User: The target is an AsnC/Lrp ligand binding domain-containing transcription regulator from a Thorarchaeota archaeon: MIVVKIFLTIKVEPNYTDTVLSQLRSFKEVSQTCLVDRGCYDIIAIIDVESFEDYRVFSVDTLAKLSHLEDYTSFITLGV

The starting binder is an antibody Fv: VH: QVQLQQSGAELSKPGASVKMSCKASGYTFTDYYMHWIKQRPGQGLEWIGYIYPKFGKTEYNQNFKDKATLTADKSSSTAYMELSSLTSEDSAVYYCARLENTSNYWGQGTTLTVSS VL: DIQLTQSPSSLAVSAGDNVTMSCKSSQSVFDSKVGLNLLAWYQQKPGQSPKLLIYWASSRASGVPDRFTGSGSGTDFTLTISRVQVEDLAIYYCHQYYKGDTFGGGTKLEIK

Here is the predicted structure of the unmutated complex.
């Protein structure tokens, strides 16, 4: 099985970090999450998918439709 | 095999409400958005809204905010749409659909007729 | 709200012809976070539910023949059907899913 890992940095509407974290953890594509201290973003998530195309589907169908996300940025890992 | 089975045709009077159903099978109901689409006779497709059953999250076309209410019953894998304050303009076929980027699945449609 | 305008509203052609139909959006449907135009094309044959033909403006859905080609970007999109066949008799709709969901008014294709 080929696994593509995407690191996702997420900024959340104030006071909704626990809600968004709980929602992220409910998705099978999300393998890890952690909270970060205040700064540029609030949550780091690791997305595991079989291809970048699958990440694009997850981003459009799921991430873009979550409430209380202010922004997110993705970093694709190269497997090395 | 993914199937969306919609409830039967409805005949209603102006001012009444109607609730129609869409029973899902062949997949994990809570993992996918369920969309509702209206099509009046001889007319195009009009998006009503969606529900994400896992969280109960809904989004509506602004034209349907005061008309449609979307709910879901996770235990029966069934989505519902209630239409209120019916008028003749609500006479249409209503589809439930699972619309993913790369694939989608449509119910057979429920015909609603609103007549005086 | 993003509005979609399809043209022409109808056309009639002979089997074997090539056809082109247009879908124009009032705002860009390009999602820079994934680098995709979030525009789909559907086929609805008489008496049937709609069927997905094209997603992401230009990708064919599973089982869709090569003669269906989607193209365009931003606000201007085109569906081309090469060597039209009798079974292509349908209404074709575009659908944007970048912000909300919107369907175009449809283009009816008839075969002479």
């Amino acid at each position: 099985m080929i696994v593509v890992k995407i690191f996702l940095t997420i900024k959340v509407e104030p006071n909704y970090t626990d809600t968004v974290l709980s929602q992220l953890r409910s998705f099978k594509e999300v393998s890890q999450t952690c909270l970060v201290d205040r700064g540029c973003y609030d949550i780091i998530a690791i997305i595991d998918v079989e291809s970048f195309e699958d990440y694009r589907v997850f981003s459009v169908d799921t991430l873009a439709k979550l409430s209380h996300l202010e922004d997110y940025t993705s970093f694709i890992t190269l497997g090395v | 095999q993914v199937q969306l089975q919609q409830s039967g045709a409805e005949l209603s009077k102006p001012g009444a409400s109607v609730k129609m159903s869409c029973k899902a099978s062949g997949y994990t109901f809570t993992d996918y958005y369920m969309h509702w689409i209206k099509q009046r006779p001889g007319q195009g497709l009009e998006w009503i809204g969606y529900i994400y059953p896992k969280f109960g999250k809904t989004e509506y076309n602004q034209n349907f905010k005061d008309k449609a209410t979307l709910t879901a019953d996770k235990s029966s894998s069934t989505a519902y749409m209630e239409l209120s304050s019916l008028t003749s303009e609500d006479s249409a076929v209503y589809y439930c659909a699972r619309l993913e980027n790369t694939s989608n699945y449509w119910g057979q449609g429920t015909t609603l007729t609103v007549s005086s | 709200d993003i509005q979609l305008t399809q043209s022409p509203s109808s056309l009639a052609v002979s089997a074997g012809d090539n056809v082109t139909m247009s879908c124009k959006s009032s705002q860009s449907v390009f999602d820079s976070k994934v680098g995709l135009n979030l525009l789909a094309w559907y086929q609805q044959k008489p008496g049937q539910s709609p069927k997905l033909l094209i997603y992401w403006a230009s990708s064919r859905a599973s089982g869709v023949p090569d003669r269906f080609t989607g193209s365009g970007s931003g606000t201007d999109f085109t569906l081309t059907i090469s060597r039209v066949q009798v079974e292509d008799l349908a209404i074709y709709y575009c659908h944007q899913y970048y912000k909300g969901d919107t369907f175009g008014g449809g283009t009816k294709l008839e075969i002479k």

Where do they meet?

Expert: Every structure and outcome here is a model's prediction, unverified by measurement. HC and LC mark the binder's heavy and light chains, each numbered sequentially; unmarked residues are the target's.

The site is mostly helical. LC Val34, LC Leu36, LC Leu38, LC Trp56 and LC Tyr97 cover a patch formed by Glu53, Arg56, Val57 and Val60, while LC Lys33 reaches Asp71 and Tyr72 on a strand. HC Asn101 meets Val60 and Asp61, HC Tyr33 rests against Lys65, and CDR-H2 spans Gln23, Ser26, Phe27, Lys65 and Ser67.

User: What does LC Val34Met do in CDR-L1?

Expert: It is predicted to weaken binding. Valine sits against Arg56 and Val60, and its backbone hydrogen-bonds to Arg56. Methionine yields no reliable pose, perhaps because a longer side chain fits poorly here. The starting design remains the template, the best so far.

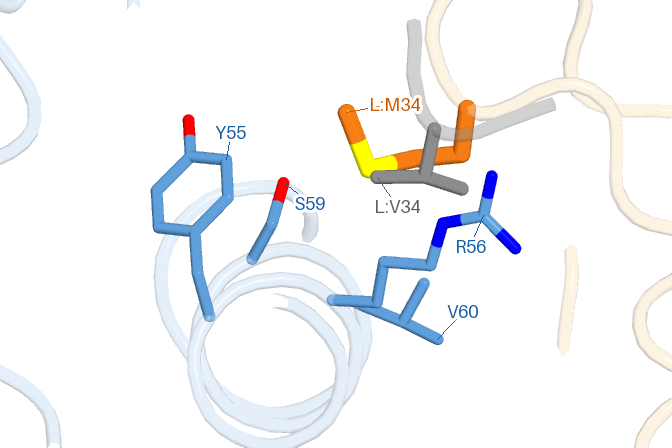
LC Val34Met near Arg56 and Val60, with the old side chain gray, the new one orange and target residues blue. Here and below, any dashes link polar atoms that lie close in one sampled model; the text counts only contacts that most of the models share.

User: And LC Leu38Asn, in the same loop?

Expert: Binding is predicted to weaken, so the template stands. Leucine makes a nonpolar contact with Val60, which a polar amide would probably serve poorly, though the variant's placement is uncertain.

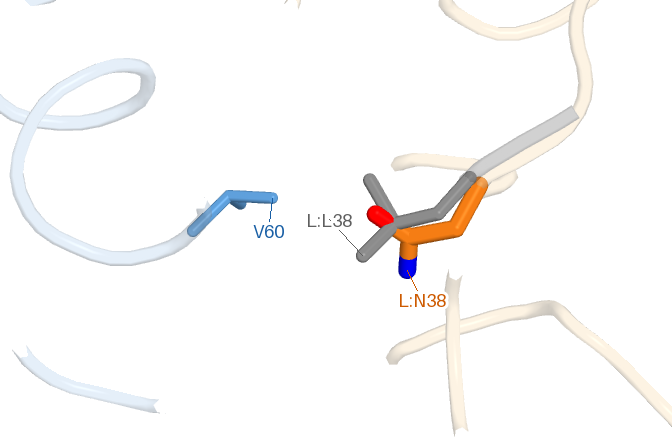
LC Leu38Asn beside Val60, overlaid on the earlier design's pose.

User: What about LC Val34Trp?

Expert: This too is predicted to weaken binding and is dropped. Valine's fit against Arg56 and Val60 gives way to an uncertain pose. As with methionine, extra bulk is a plausible cause.

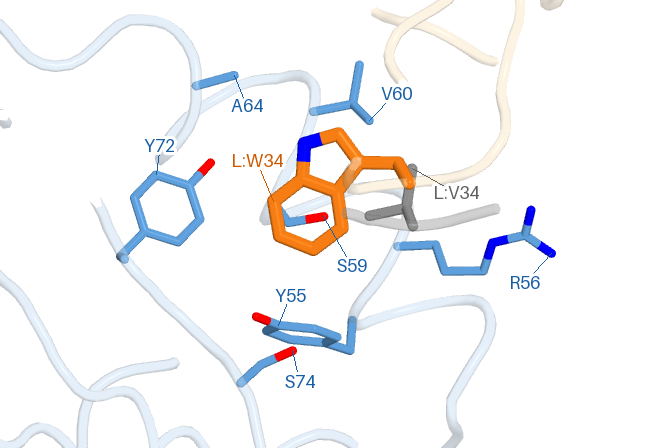
LC Val34Trp among Tyr55, Arg56, Val60 and Tyr72.

User: How does the framework change LC Tyr55Ile fare?

Expert: The prediction is weaker binding, and tyrosine stays. It has no persistent target contact, and the isoleucine variant cannot be placed reliably, so contacts do not explain the loss.

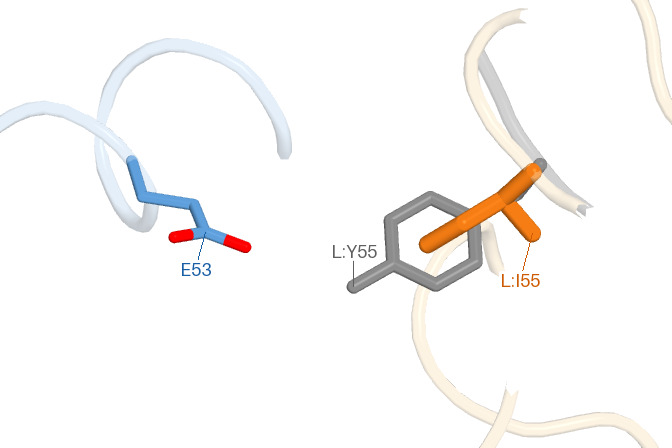
LC Tyr55Ile near Glu53, overlaid on the earlier design's pose.

User: What happens with HC Tyr52Pro/LC Tyr97Phe, in CDR-H2 and CDR-L3?

Expert: The pair is predicted to weaken binding and is set aside. HC Tyr52 lies against Phe27 and LC Tyr97 against Val60; the variant has no dependable pose. Proline could distort its loop and phenylalanine lacks the hydroxyl, but this round cannot separate their effects.

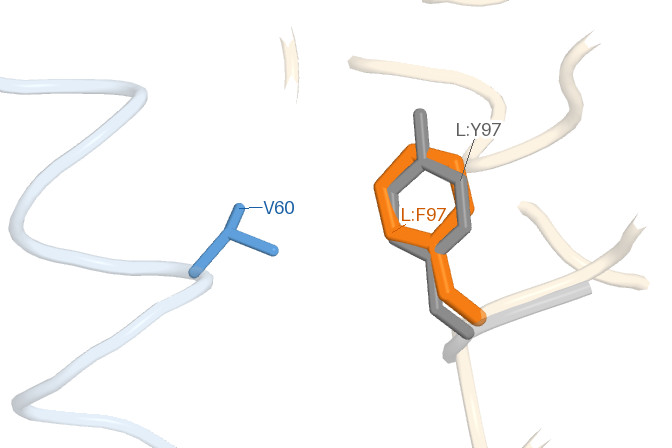
LC Tyr97Phe beside Val60.

User: And HC Glu100Met/LC Lys33His, in CDR-H3 and CDR-L1?

Expert: Together they are predicted to strengthen binding, and both enter the template. The glutamate only grazes Asp61, whereas methionine settles against it, possibly relieving repulsion between acids. Histidine replaces lysine's salt bridge to Asp71 with a hydrogen bond, while still lying against Tyr72 and bonding to its backbone. Neither change can be credited alone.

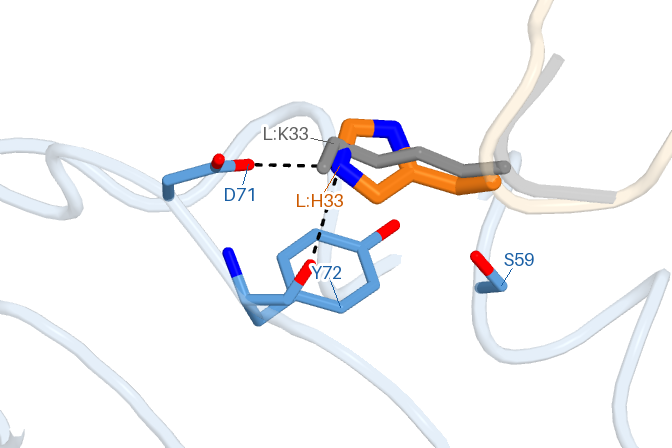
LC Lys33His with Ser59, Asp71 and Tyr72.

User: What of LC Val34Gln/LC Leu36Tyr, both in CDR-L1?

Expert: They are predicted to weaken binding greatly and are discarded. Both original side chains lean on Arg56, with valine also meeting Val60, and the variant has no trustworthy pose. Larger, more polar residues may crowd this patch, which would fit the other LC Val34 replacements.

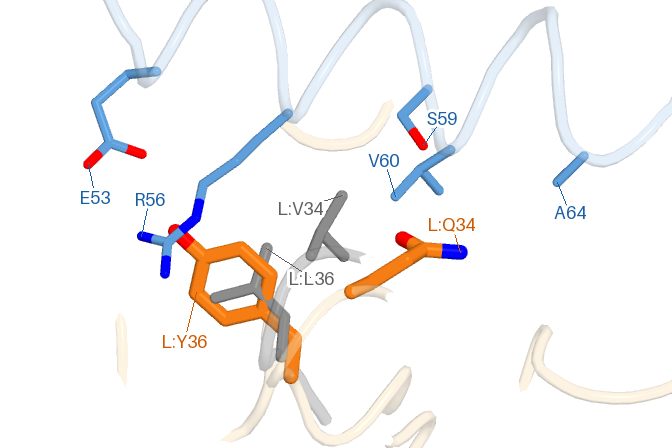
LC Val34Gln/LC Leu36Tyr near Glu53, Arg56 and Val60, overlaid on the earlier design's pose.

User: And LC Gly35Asp, between those positions?

Expert: It is predicted to strengthen binding and joins the template. Glycine and aspartate alike only brush Arg56, so no new contact accounts for the gain. Longer-range attraction to the arginine's positive charge is one possibility.

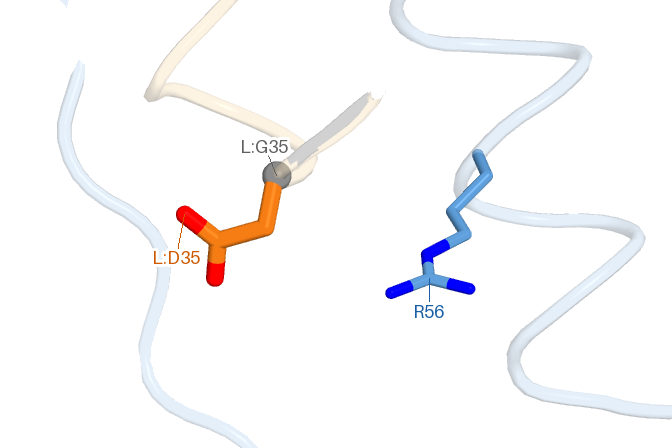
LC Gly35Asp near Arg56.

User: What does HC Asn101Ser do in CDR-H3?

Expert: Binding is predicted to strengthen, and serine is carried forward. It keeps asparagine's backbone and side-chain hydrogen bonds to Asp61 but gives up contact with Val60. A compact hydroxyl may reach the carboxylate with less crowding.

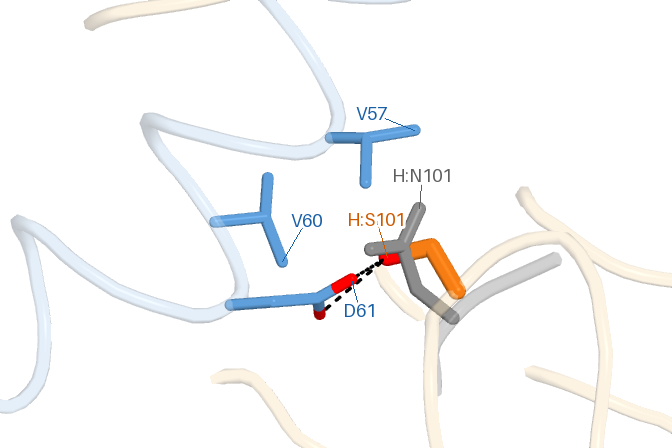
HC Asn101Ser with Val57, Val60 and Asp61.

User: How about HC Tyr33Glu/HC Tyr52Ser, in CDR-H1 and CDR-H2?

Expert: Predicted binding is about the same, so the template holds. Glutamate preserves tyrosine's contact with Lys65 and adds a salt bridge to it, while serine loses the ring's contact with Phe27. These effects may cancel, or both may be small.

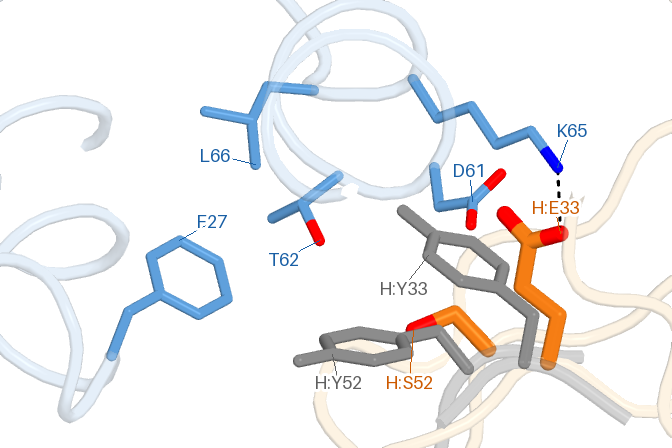
HC Tyr33Glu/HC Tyr52Ser with Phe27, Asp61 and Lys65.

User: And HC Tyr33Ala/HC Lys57Gly, in the same loops?

Expert: They are predicted to leave binding much as it is, and are not adopted. Alanine still touches Lys65, but glycine loses lysine's hydrogen bonds to Ser67 and the Lys65 backbone. HC Tyr52 shifts from Phe27 to Lys65, HC Phe55 picks up Leu66, and LC Val34 gains contact with Val60, which may compensate.

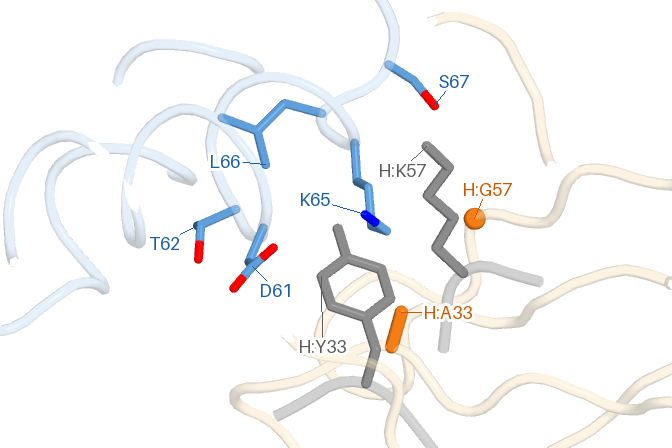
HC Tyr33Ala/HC Lys57Gly with Lys65, Leu66 and Ser67.

User: What about HC Tyr33Asp alone?

Expert: Expected binding again stays level, as does the template. A salt bridge to Lys65 replaces the ring's packing against it. Charged groups must shed some water to pair, which may offset their attraction.

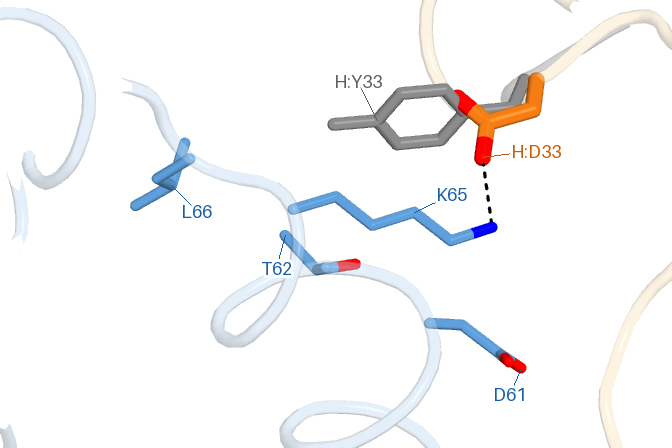
HC Tyr33Asp with Asp61, Thr62 and Lys65.

User: What comes of LC Asp31Glu/LC Tyr55Lys, in CDR-L1 and the framework?

Expert: This round is predicted to weaken binding, and neither change is kept. The aspartate's marginal contact with Val60 and the tyrosine's with Glu53 disappear, and LC Trp56 loses Arg56. Given the isoleucine result, LC Tyr55 may support the neighbouring tryptophan, though either change could contribute here.

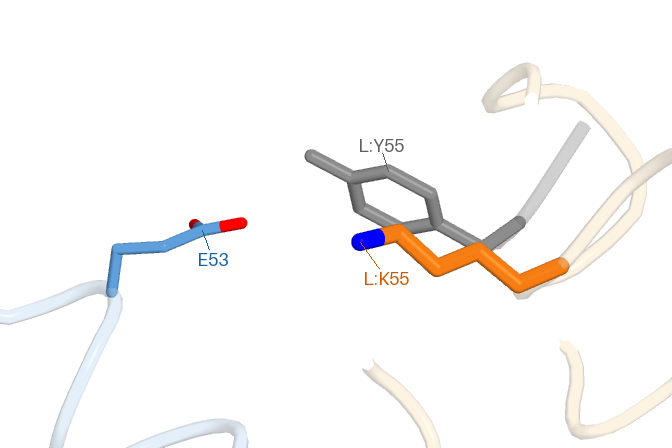
LC Tyr55Lys near Glu53.

User: And HC Tyr33Arg?

Expert: Arginine is predicted to strengthen binding and goes into the template. It retains contact with Lys65 and adds a salt bridge to Asp61 and a hydrogen bond to that residue's backbone. A long side chain with a positive tip seems suited to spanning both. Elsewhere, HC Phe55 gains Leu66, while HC Tyr50 loses Lys65 and HC Tyr52 loses Phe27.

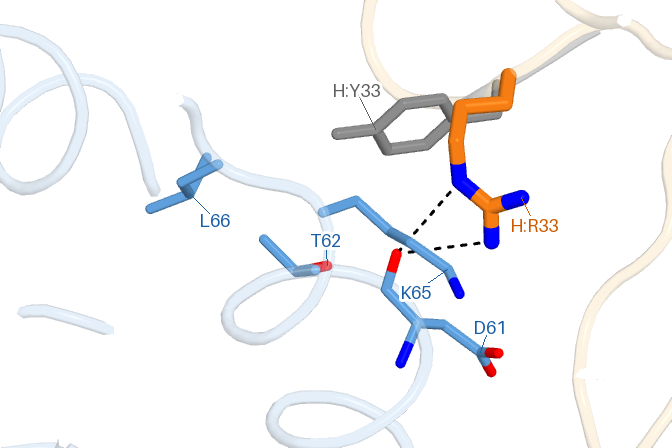
HC Tyr33Arg with Asp61, Lys65 and Leu66.

User: What does HC Arg33Leu do?

Expert: Predicted binding is roughly unchanged, so arginine stays. Leucine keeps the Lys65 contact without the bonds to Asp61. Those bonds therefore seem dispensable, and a good fit against Lys65 may matter as much.

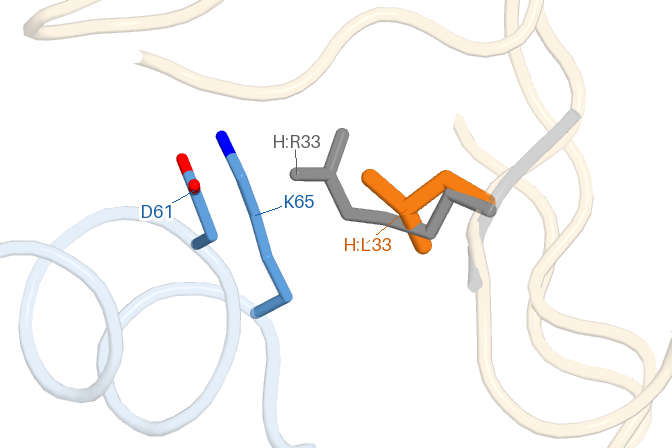
HC Arg33Leu with Asp61 and Lys65.

User: And HC Arg33Leu/HC Tyr52Phe?

Expert: Binding is expected to stay about level, leaving the template as it is. Leucine again keeps Lys65 and loses Asp61. Phenylalanine holds tyrosine's Lys65 contact and adds Phe27, HC Lys54 settles against Ser26 and Phe27, and LC Val34 meets Val60. The extra packing brings no clear predicted benefit.

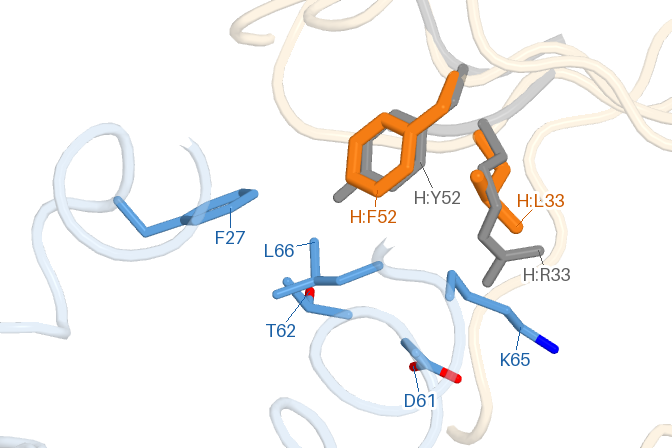
HC Arg33Leu/HC Tyr52Phe with Phe27, Asp61 and Lys65.

User: Which design is best overall?

Expert: The one carrying HC Tyr33Arg/HC Glu100Met/HC Asn101Ser/LC Lys33His/LC Gly35Asp. These changes are predicted to strengthen binding greatly over the start, and the interface is modelled with confidence.

Its sequence is: VH: QVQLQQSGAELSKPGASVKMSCKASGYTFTDYRMHWIKQRPGQGLEWIGYIYPKFGKTEYNQNFKDKATLTADKSSSTAYMELSSLTSEDSAVYYCARLMSTSNYWGQGTTLTVSS VL: DIQLTQSPSSLAVSAGDNVTMSCKSSQSVFDSHVDLNLLAWYQQKPGQSPKLLIYWASSRASGVPDRFTGSGSGTDFTLTISRVQVEDLAIYYCHQYYKGDTFGGGTKLEIK

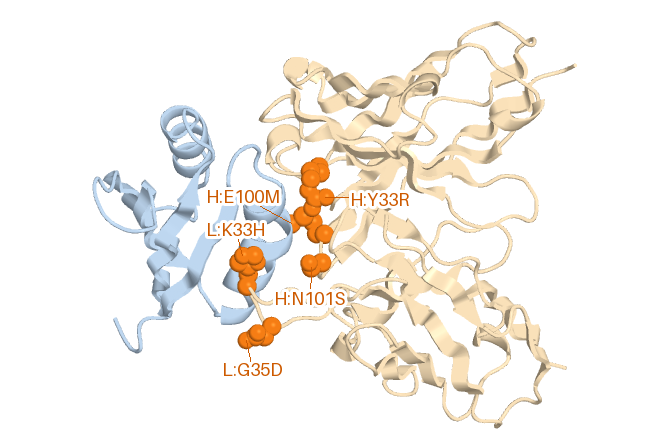
The whole final complex, with the target pale blue, the binder pale orange and side chains that differ from the start as orange spheres.

User: What does this target want from a binder?

Expert: The predictions favor nonpolar cover over the helical patch around Arg56 and Val60: a compact LC Val34, aliphatic LC Leu36 and LC Leu38, and aromatic LC Trp56 and LC Tyr97, with acidic LC Asp35 nearby. At Asp61 they favor a small hydrogen-bond donor, HC Ser101. Uncharged HC Met100 beside Asp61 is favored jointly with LC His33, which bonds to the strand at Asp71 and Tyr72.

Against Lys65, arginine or leucine serves at HC position 33, while an acid brings no predicted gain. HC Phe55 supplies a ring for Gln23, Phe27 and Leu66. HC positions 52 and 57 appear more tolerant, though they vary only in paired changes.

The predictions argue against enlarging LC Val34, making LC Leu38 polar, replacing LC Tyr55 despite its scant target contact, and combining HC Pro52 with LC Phe97.